# Shaping an antibody Fv against a bacterial polymer-forming cytoskeletal protein

The target is a polymer-forming cytoskeletal protein from bacteria.

Target sequence: MSDVIVIDGDMTTFKPSFGAATVVVRPGRITASGKARVLGKLACVVGDETSVSVAGCMYSAGPYSIPGTGTLSIASLAANQQAGTCQTGSKKLLLKGGSFTARFTVSVPAMQPPPGPGSPIPDPTPTYSGSGSFVATDATVKAG

Starting Fv, numbered sequentially along each chain (H: is heavy, L: is light, and target residues have no prefix): VH: EVQLVESGGGLVQPGGSLRLSCAASGFDIDDYPMSWVRQAPGKGLEWVATIYQDGSKTYYLDSVKGRFTISRDSSKNTLYLQMNSLRAEDTAVYYCAPSNLLGFIYWGQGTLVTVSS VL: DIQMTQSPSSLSASVGDRVTITCKASQNIYRRVAWYQQKPGKAPKTLIYLANRLYTGVPSRFSGSGSGTDFTLTISSLQPEDFATYFCLQDLNYPWTFGQGTKVEIK

Predicted complex (target, then binder):
Amino acid sequence: MSDVIVIDGDMTTFKPSFGAATVVVRPGRITASGKARVLGKLACVVGDETSVSVAGCMYSAGPYSIPGTGTLSIASLAANQQAGTCQTGSKKLLLKGGSFTARFTVSVPAMQPPPGPGSPIPDPTPTYSGSGSFVATDATVKAG
Amino acid sequence: EVQLVESGGGLVQPGGSLRLSCAASGFDIDDYPMSWVRQAPGKGLEWVATIYQDGSKTYYLDSVKGRFTISRDSSKNTLYLQMNSLRAEDTAVYYCAPSNLLGFIYWGQGTLVTVSS
Amino acid sequence: DIQMTQSPSSLSASVGDRVTITCKASQNIYRRVAWYQQKPGKAPKTLIYLANRLYTGVPSRFSGSGSGTDFTLTISSLQPEDFATYFCLQDLNYPWTFGQGTKVEIK
């Protein structure tokens, strides 16, 4: 079954919900690692999702209402985002598919305001899990 | 685009019950904490309740705790407020709104609840 | 609970005037303050979040400032469409609380 391929420079979107965390998201951009082209477009392969990194996104999480910051990335692809039969070199082509698993990695922890005198309490959670999707710039470029 | 449509308001006697609904479109209610905010006629805004995006936590204004229940149905993209043991002081226009660090992001048109003796 | 005391409760001003509305929190709320505009018969609309950040599509004549307990909304040159009631909100701790509002009337 064919689906739109992800090409060099395609954008990603992230849902703002990361479990207990709410992230002010920004779109990411994927970079193709190889030289392979499909219908003249530089194709991404499985593994290229590691090039997606969106730093400096603000977040809060439950009682940690003083904002922190962190980085959005792709944790894992869904099966329908990996071509079954279309490859370049030894790697599968990357398909738009459905949703990938996203990761938000805390850089500056959000803080819980103290209940009385004292210092804010940092969010101890180092990462949060969420989801996102690819935004294909050329929906006519497809593979199986 | 984004729409929030509150419904279920109306006239009710003290002690009665109403269930408010907020049908969302153009965004996924699972992406944000969702809240109810009310405004009595001619008065200011008052936060009523919030439910976290994953449903794990709820918070209520003290005067409504035990009487009101906020809930969500992800399959219908709809937020609810079950209001029991209604009092005259609950008379207000009720708005639903998602929030994040940007404050309340979108607001519905509101639904009027009138509790009259 | 955190109380938000807004002043003035109302004001009258002319088109072109600089208007300042203040909110004072009963305790440190860091920068977790938002400002809303509400016109008669309409739902509120977000102007400012995190004390000083302008929401998308809001005219640049609106600005916010402050941290800790003292916060200000400023309209640098009042326009006829700015007559409305303005509310501050603290969203640091539950219960979230609004100021009582400031009605801005155009002379």
């Amino acid at each position: 079954m064919s689906d739109v391929i992800v090409i060099d420079g395609d954008m990603t979107t992230f849902k703002p919900s990361f479990g207990a965390a709410t992230v002010v998201v920004r779109p990411g951009r994927i970079t193709a690692s190889g030289k392979a082209r499909v219908l003249g477009k530089l194709a991404c392969v499985v593994g290229d999702e590691t090039s997606v990194s969106v730093a400096g996104c603000m977040y809060s999480a439950g009682p940690y209402s003083i904002p922190g910051t962190g980085t959005l990335s792709i944790a894992s692809l869904a099966a329908n985002q990996q071509a079954g039969t279309c490859q370049t070199g030894s790697k599968k082509l990357l398909l738009k598919g459905g949703s990938f698993t996203a990761r938000f990695t805390v850089s500056v922890p959000a803080m819980q305001p103290p209940p009385g005198p004292g210092s804010p309490i940092p969010d101890p959670t180092p990462t949060y899990s969420g989801s996102g999707s690819f935004v294909a710039t050329d929906a006519t470029v497809k593979a199986g | 685009e984004v729409q929030l449509v509150e419904s279920g308001g109306g006239l009710v006697q003290p002690g009665g019950s109403l269930r408010l609904s907020c049908a969302a479109s153009g965004f996924d209610i699972d992406d944000y904490p969702m809240s109810w905010v009310r405004q009595a006629p001619g008065k200011g805004l008052e936060w009523v309740a919030t439910i976290y995006q994953d449903g794990s936590k709820t918070y209520y204004l003290d005067s409504v705790k035990g009487r009101f229940t906020i809930s969500r149905d992800s399959s219908k993209n709809t937020l609810y407020l079950q209001m029991n043991s209604l009092r005259a002081e609950d008379t207000a226009v009720y708005y639903c709104a998602p929030s994040n660090l940007l404050g309340f992001i979108y607001w519905g048109q509101g639904t009027l609840v009138t509790v009259s003796s | 609970d955190i109380q938000m005391t807004q002043s003035p409760s109302s004001l009258s001003a002319s088109v072109g005037d600089r208007v300042t509305i203040t909110c004072k929190a009963s305790q440190n709320i860091y920068r977790r303050v938002a400002w809303y505009q509400q016109k008669p018969g309409k739902a509120p609309k977000t102007l400012i979040y995190l004390a000083n950040r302008l929401y998308t599509g809001v005219p640049s004549r609106f600005s916010g400032s402050g941290s800790g307990t003292d916060f200000t909304l400023t309209i640098s040159s009042l326009q006829p469409e700015d007559f409305a009631t303005y509310f501050c909100l603290q969203d640091l701790n539950y219960p979230w609380t609004f100021g009582q509002g400031t009605k801005v009337e155009i002379k």

Every structure and binding effect here is computed rather than measured.

## The first CDR of each chain

What does L:Tyr30→Thr/L:Arg32→Gln do? Predicted affinity is far lower than for the starting design, our first incumbent. In CDR-L1, L:Tyr30 rests against Ile66 and Pro120, while the shorter threonine reaches only Ile66. Glutamine keeps the hydrogen bond from L:Arg32 to the Ser65 backbone but gives up its packing against Pro67. Nearby, L:Leu92 stops packing against Ser65. These proline-rich target loops probably need larger side chains to cover them, though either mutation could dominate the loss.

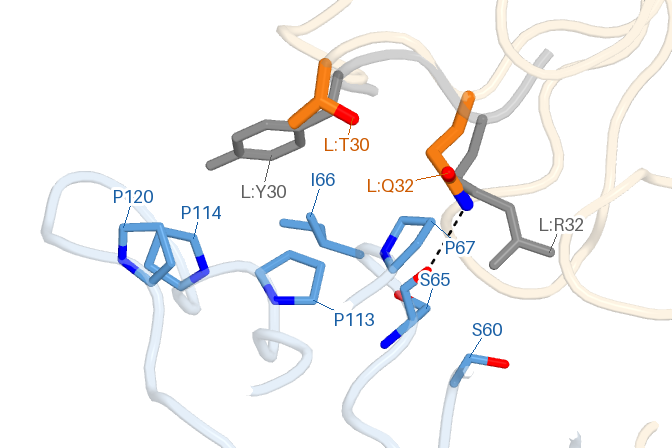
L:Tyr30→Thr/L:Arg32→Gln near Ser65, Ile66, Pro67 and Pro120, with old side chains gray, new ones orange and target residues blue. The close-ups each come from a single predicted structure, whose polar contacts are dashed; the discussion ignores those that don't recur across predictions.

How does H:Asp31→Asn/L:Arg53→Lys fare? It underperforms badly in silico. Lysine in CDR-L2 lies against Met58 just as arginine does. In CDR-H1, asparagine still meets Pro16, but it loses the aspartate's salt bridge and packing with Lys15. Since asparagine and aspartate are nearly the same shape, the missing charge is the likeliest explanation.

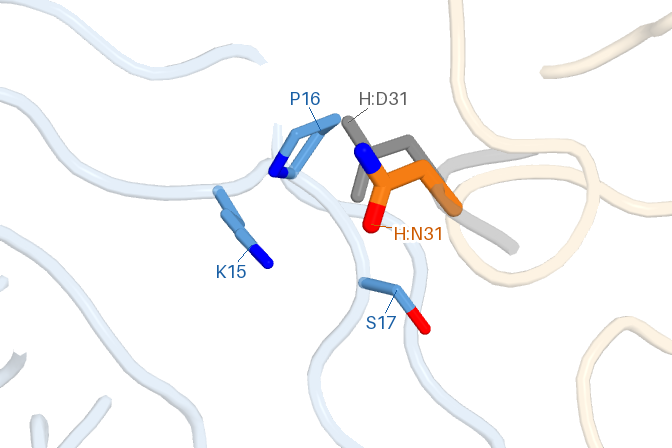
H:Asp31→Asn beside Lys15, Pro16 and Ser17.

## Around Gly19 and Thr22

What about H:Gln53→Asn/L:Arg31→Asn? This mutant is predicted to improve binding and becomes the incumbent. H:Gln53, in CDR-H2, hydrogen-bonds to Thr22 and the backbone of Gly19 and Ala21. Asparagine, one methylene shorter, trades the Ala21 bond for one to Ser17, and H:Tyr52 gains a bond to the Gly62 backbone. L:Asn31 grazes Pro67, where arginine has no stable contact. The shorter amide may fit this polar stretch more comfortably, but neither mutation is tested alone.

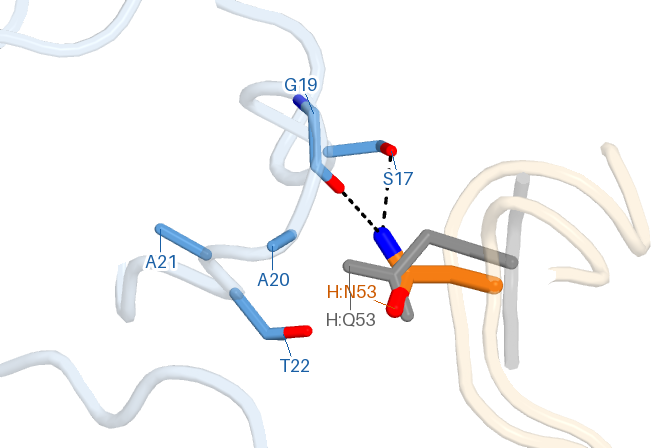
H:Gln53→Asn among Ser17, Gly19, Ala21 and Thr22.

What follows from H:Asp54→Glu/H:Asn100→Asp? The predicted effect is strongly negative. In the incumbent, H:Asp54 of CDR-H2 brushes Gly19 and Ala20, and H:Asn100 of CDR-H3 brushes Thr22 and Val24. The mutant cannot be placed reliably on the target, so its contacts are unknown. A longer acid might crowd the loop, or a new charge beside nonpolar Val24 might be costly to bury.

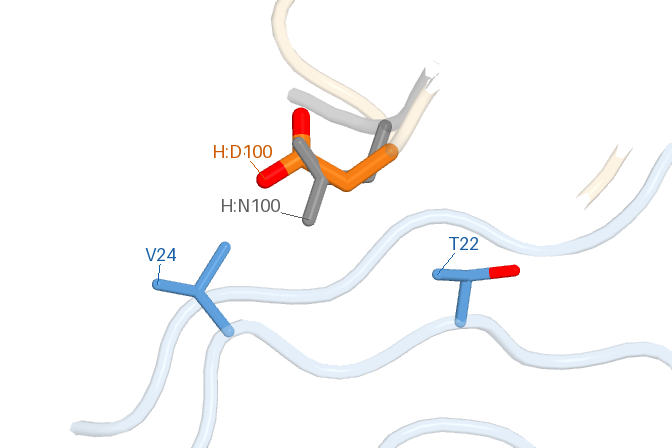
H:Asn100→Asp near Thr22 and Val24, overlaid on the incumbent's pose.

## The light chain at Ser65, Pro67 and Met58

How does the interface respond to L:Arg32→Tyr/L:Arg53→Ile? The mutant is far inferior by the score. L:Arg32 normally bonds to the Ser65 backbone and leans on Pro67, while L:Arg53 covers Met58. With both replaced, no dependable binding pose emerges. A rigid ring and a short, branched chain may lack arginine's flexible reach, and two positive charges also disappear.

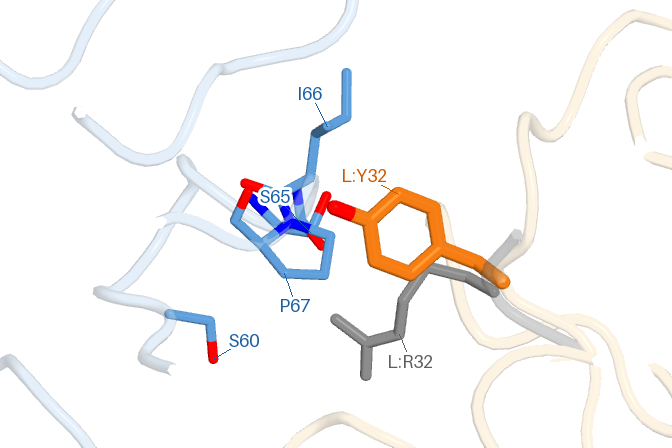
L:Arg32→Tyr superimposed on the incumbent's pose, with Ser60, Ser65, Ile66 and Pro67.

And L:Arg32→Ser on its own? It is predicted to impair binding severely. The placement on the target is again uncertain, but serine is probably too short to bond to Ser65 while covering Pro67. This single mutation isolates the importance of L:Arg32 and suggests that its loss also contributes to the glutamine and tyrosine results.

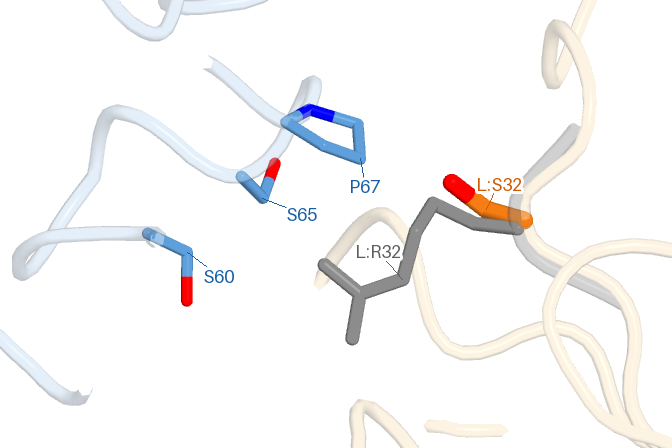
L:Arg32→Ser laid onto the incumbent's pose, near Ser60, Ser65 and Pro67.

## The heavy-chain loops over the target's strands

Where does H:Tyr32→Pro/H:Leu101→Ile land? Its predicted affinity is lower. In CDR-H3, isoleucine retains all of leucine's partners: Val24, Met58, Tyr59, Ser60 and Pro67. In CDR-H1, proline loses the tyrosine's contact with Pro16. H:Asp31 also leaves Pro16, H:Asp28 loses its salt bridge to Lys15, and H:Asn53 loses its bond to Thr22, although H:Asn100 now packs there. The pattern suggests that proline distorts CDR-H1, without ruling out a cost from isoleucine.

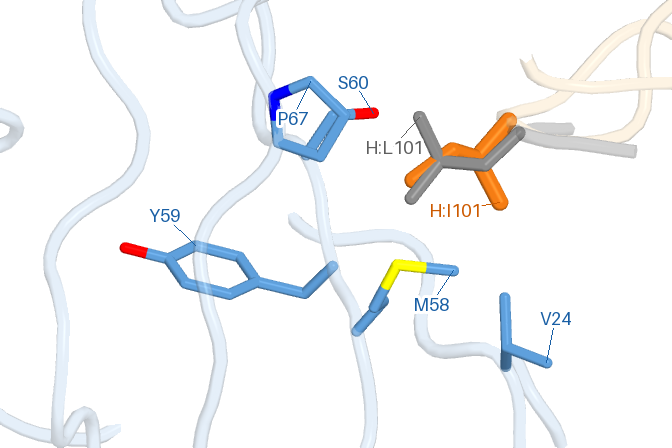
H:Leu101→Ile amid Val24, Met58, Tyr59, Ser60 and Pro67.

What happens with H:Pro33→Arg/L:Arg53→Pro? It underperforms by a wide margin in silico. H:Pro33 in CDR-H1 lightly touches Thr22, whereas arginine only skims Gly62. CDR-H2 loses the H:Tyr52 contacts with Gly62 and the H:Asn53 bond to Gly19, perhaps because the bulky newcomer displaces them. On the light chain, proline gives up Met58, so both halves of the interface lose something.

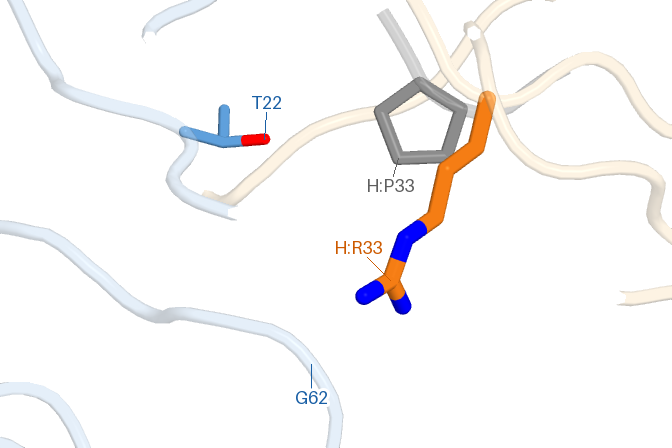
H:Pro33→Arg with Thr22 and Gly62.

Does H:Asn53→Tyr/L:Asn31→Lys change the picture? The predicted effect is large and negative. Tyrosine replaces the asparagine's hydrogen bonds with glancing contacts at Ser17 and from Gly19 to Thr22, and lysine drops the faint contact with Pro67. H:Tyr52 also lets go of Gly62, and H:Asp31 loses its salt bridge. The phenol is plausibly too long to position its hydroxyl where the compact amide bonds.

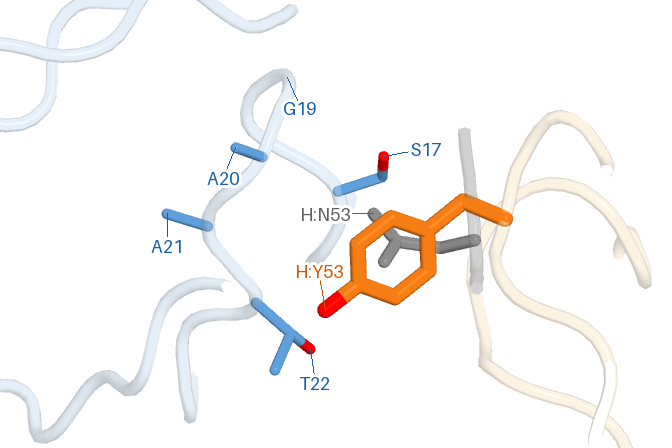
H:Asn53→Tyr alongside Ser17, Gly19, Ala20, Ala21 and Thr22.

How about H:Pro33→Gly/L:Tyr55→His? This pair is inferior by the score. Neither residue at L:55, in CDR-L2, makes lasting contact with the target. Glycine loses the proline's light touch on Thr22, and the bonds from H:Tyr52 to Gly62 and H:Asn53 to Thr22 disappear. Proline's rigid ring may help hold the neighboring loop in place.

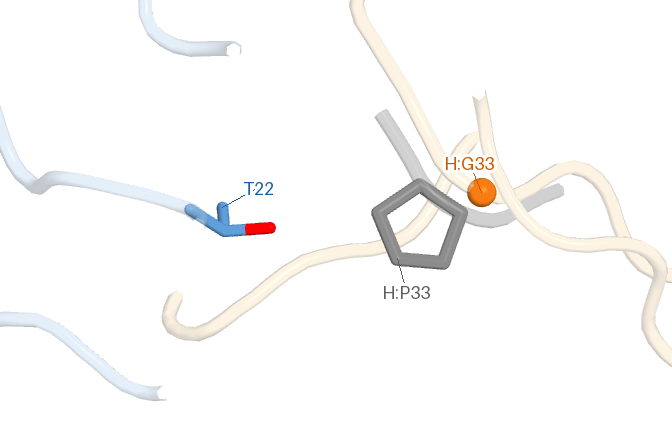
H:Pro33→Gly next to Thr22.

What comes of H:Asp31→Gln/H:Leu101→Thr? Predicted affinity is much lower, and the modelled complex is too uncertain to interpret. Neutral glutamine cannot reproduce the salt bridge from H:Asp31 to Lys15. Threonine is smaller and more polar than leucine, so it probably fills the largely nonpolar patch around Val24 and Met58 poorly. Either change could account for the result.

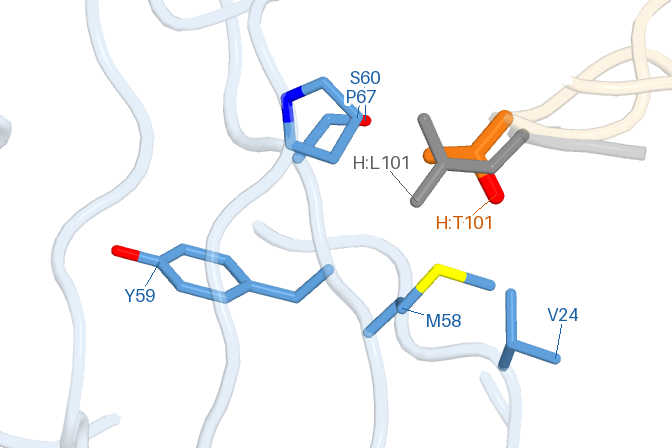
H:Leu101→Thr overlaid on the incumbent's pose, with Val24, Met58, Tyr59, Ser60 and Pro67.

And H:Pro33→Ala/H:Leu101→Trp? These mutations are predicted to impair binding sharply, again leaving no trustworthy pose. Tryptophan is hydrophobic but may be too large for the space leucine occupies against the strands. Alanine, meanwhile, removes the proline's backbone constraint near Thr22, so size at H:101 is only one possible cause.

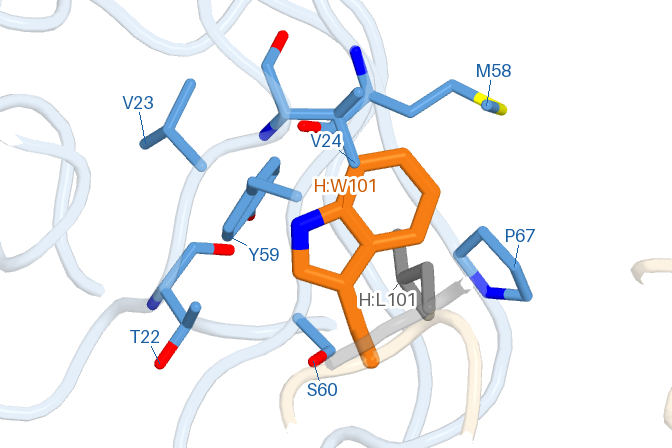
H:Leu101→Trp placed in the incumbent's pose, near Thr22, Val24, Met58, Tyr59 and Pro67.

## CDR-H1 and CDR-H2, from Lys15 to Gly62

What does H:Ile29→Val do? It outperforms the incumbent in silico and is carried forward. Neither side chain has a stable target contact, so the effect appears indirect. The H:Asp30 backbone gains a hydrogen bond to Ser17, H:Pro33 settles against Thr22, and H:Asn53 adds a bond to the Ala21 backbone, while H:Tyr52 loses its bond to Gly62. Trimming one carbon may let CDR-H1 sit more snugly against the target.

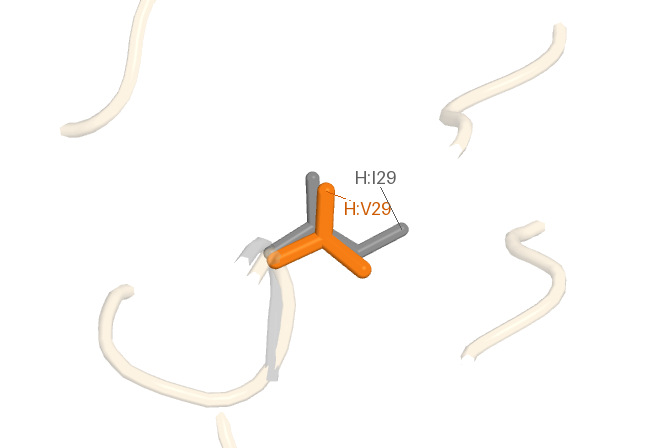
H:Ile29→Val, with no target residue close enough to be drawn.

How does H:Tyr52→Lys/H:Asn53→His compare? The predicted effect is negative. Lysine only grazes Gly62, where tyrosine packs against it. Histidine keeps the bonds to Gly19, Ala21 and Thr22 and adds packing against Ala20, but it touches Ser17 without bonding to it. Packing also fades between H:Pro33 and Thr22, H:Asp54 and Gly19, and H:Leu101 and Ser60, which suggests a looser overall fit.

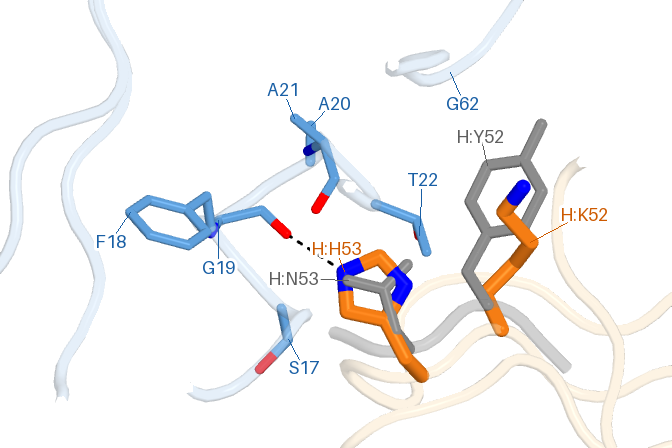
H:Tyr52→Lys/H:Asn53→His with Ser17 through Thr22, and Gly62.

What about H:Asp28→Glu/H:Tyr52→Arg? The mutant is superior by the score and becomes the incumbent. Glutamate preserves the salt bridge to Lys15, and arginine packs against Gly62 as tyrosine does, so the contacts do not explain the gain. The longer acid might reach Lys15 more easily, or arginine's flat guanidinium might stand in for the ring in a way lysine cannot.

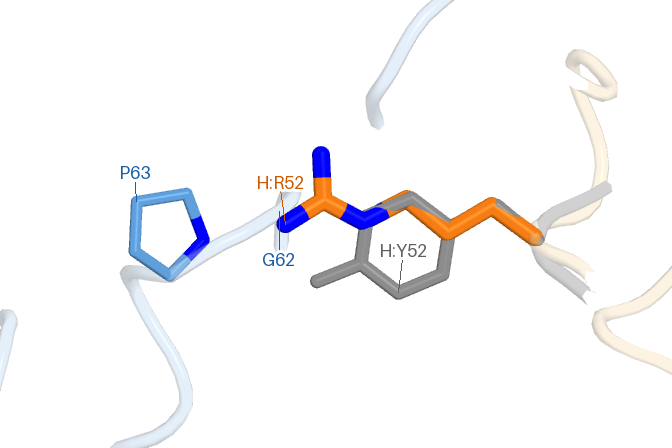
H:Tyr52→Arg beside Gly62 and Pro63.

## The whole interface

The best design carries H:Asp28→Glu/H:Ile29→Val/H:Tyr52→Arg/H:Gln53→Asn/L:Arg31→Asn. Its predicted affinity is far higher than the starting design's, and its interface is modelled with confidence.

Final sequence: VH: EVQLVESGGGLVQPGGSLRLSCAASGFEVDDYPMSWVRQAPGKGLEWVATIRNDGSKTYYLDSVKGRFTISRDSSKNTLYLQMNSLRAEDTAVYYCAPSNLLGFIYWGQGTLVTVSS VL: DIQMTQSPSSLSASVGDRVTITCKASQNIYNRVAWYQQKPGKAPKTLIYLANRLYTGVPSRFSGSGSGTDFTLTISSLQPEDFATYFCLQDLNYPWTFGQGTKVEIK

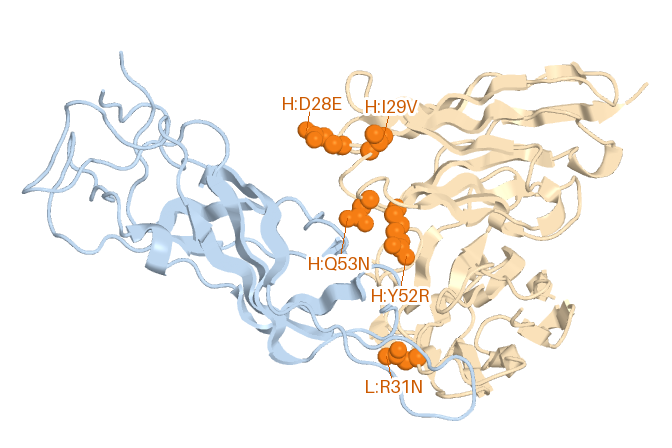
The final complex, with the target pale blue, the binder pale orange and side chains that differ from the start as orange spheres.

On the heavy chain, the predictions favor acids at H:28 and H:31 to pair with Lys15, and tyrosine at H:32 against Pro16. They prefer a compact amide at H:53 to bond along Ser17 to Thr22, and arginine or tyrosine at H:52 over Gly62. A medium-sized hydrophobic residue, leucine, suits H:101 at the patch around Val24 and Met58. Valine at H:29 and proline at H:33 appear to support the loop shapes behind these contacts.

On the light chain, the clearest predicted preference is for L:Arg32, which spans Ser65 and Pro67. The best design also keeps L:Tyr30 on Ile66, L:Leu92 on Ser65 and Pro113, and L:Leu50 and L:Arg53 on Met58.

The predictions argue against replacing L:Arg32 or H:Pro33, neutralizing H:Asp31, adding prolines at contact positions, putting rings at H:53, or making H:101 polar or very large. Most of these preferences come from paired mutations, so they are less certain than the two isolated results, which favor L:Arg32 and H:Val29.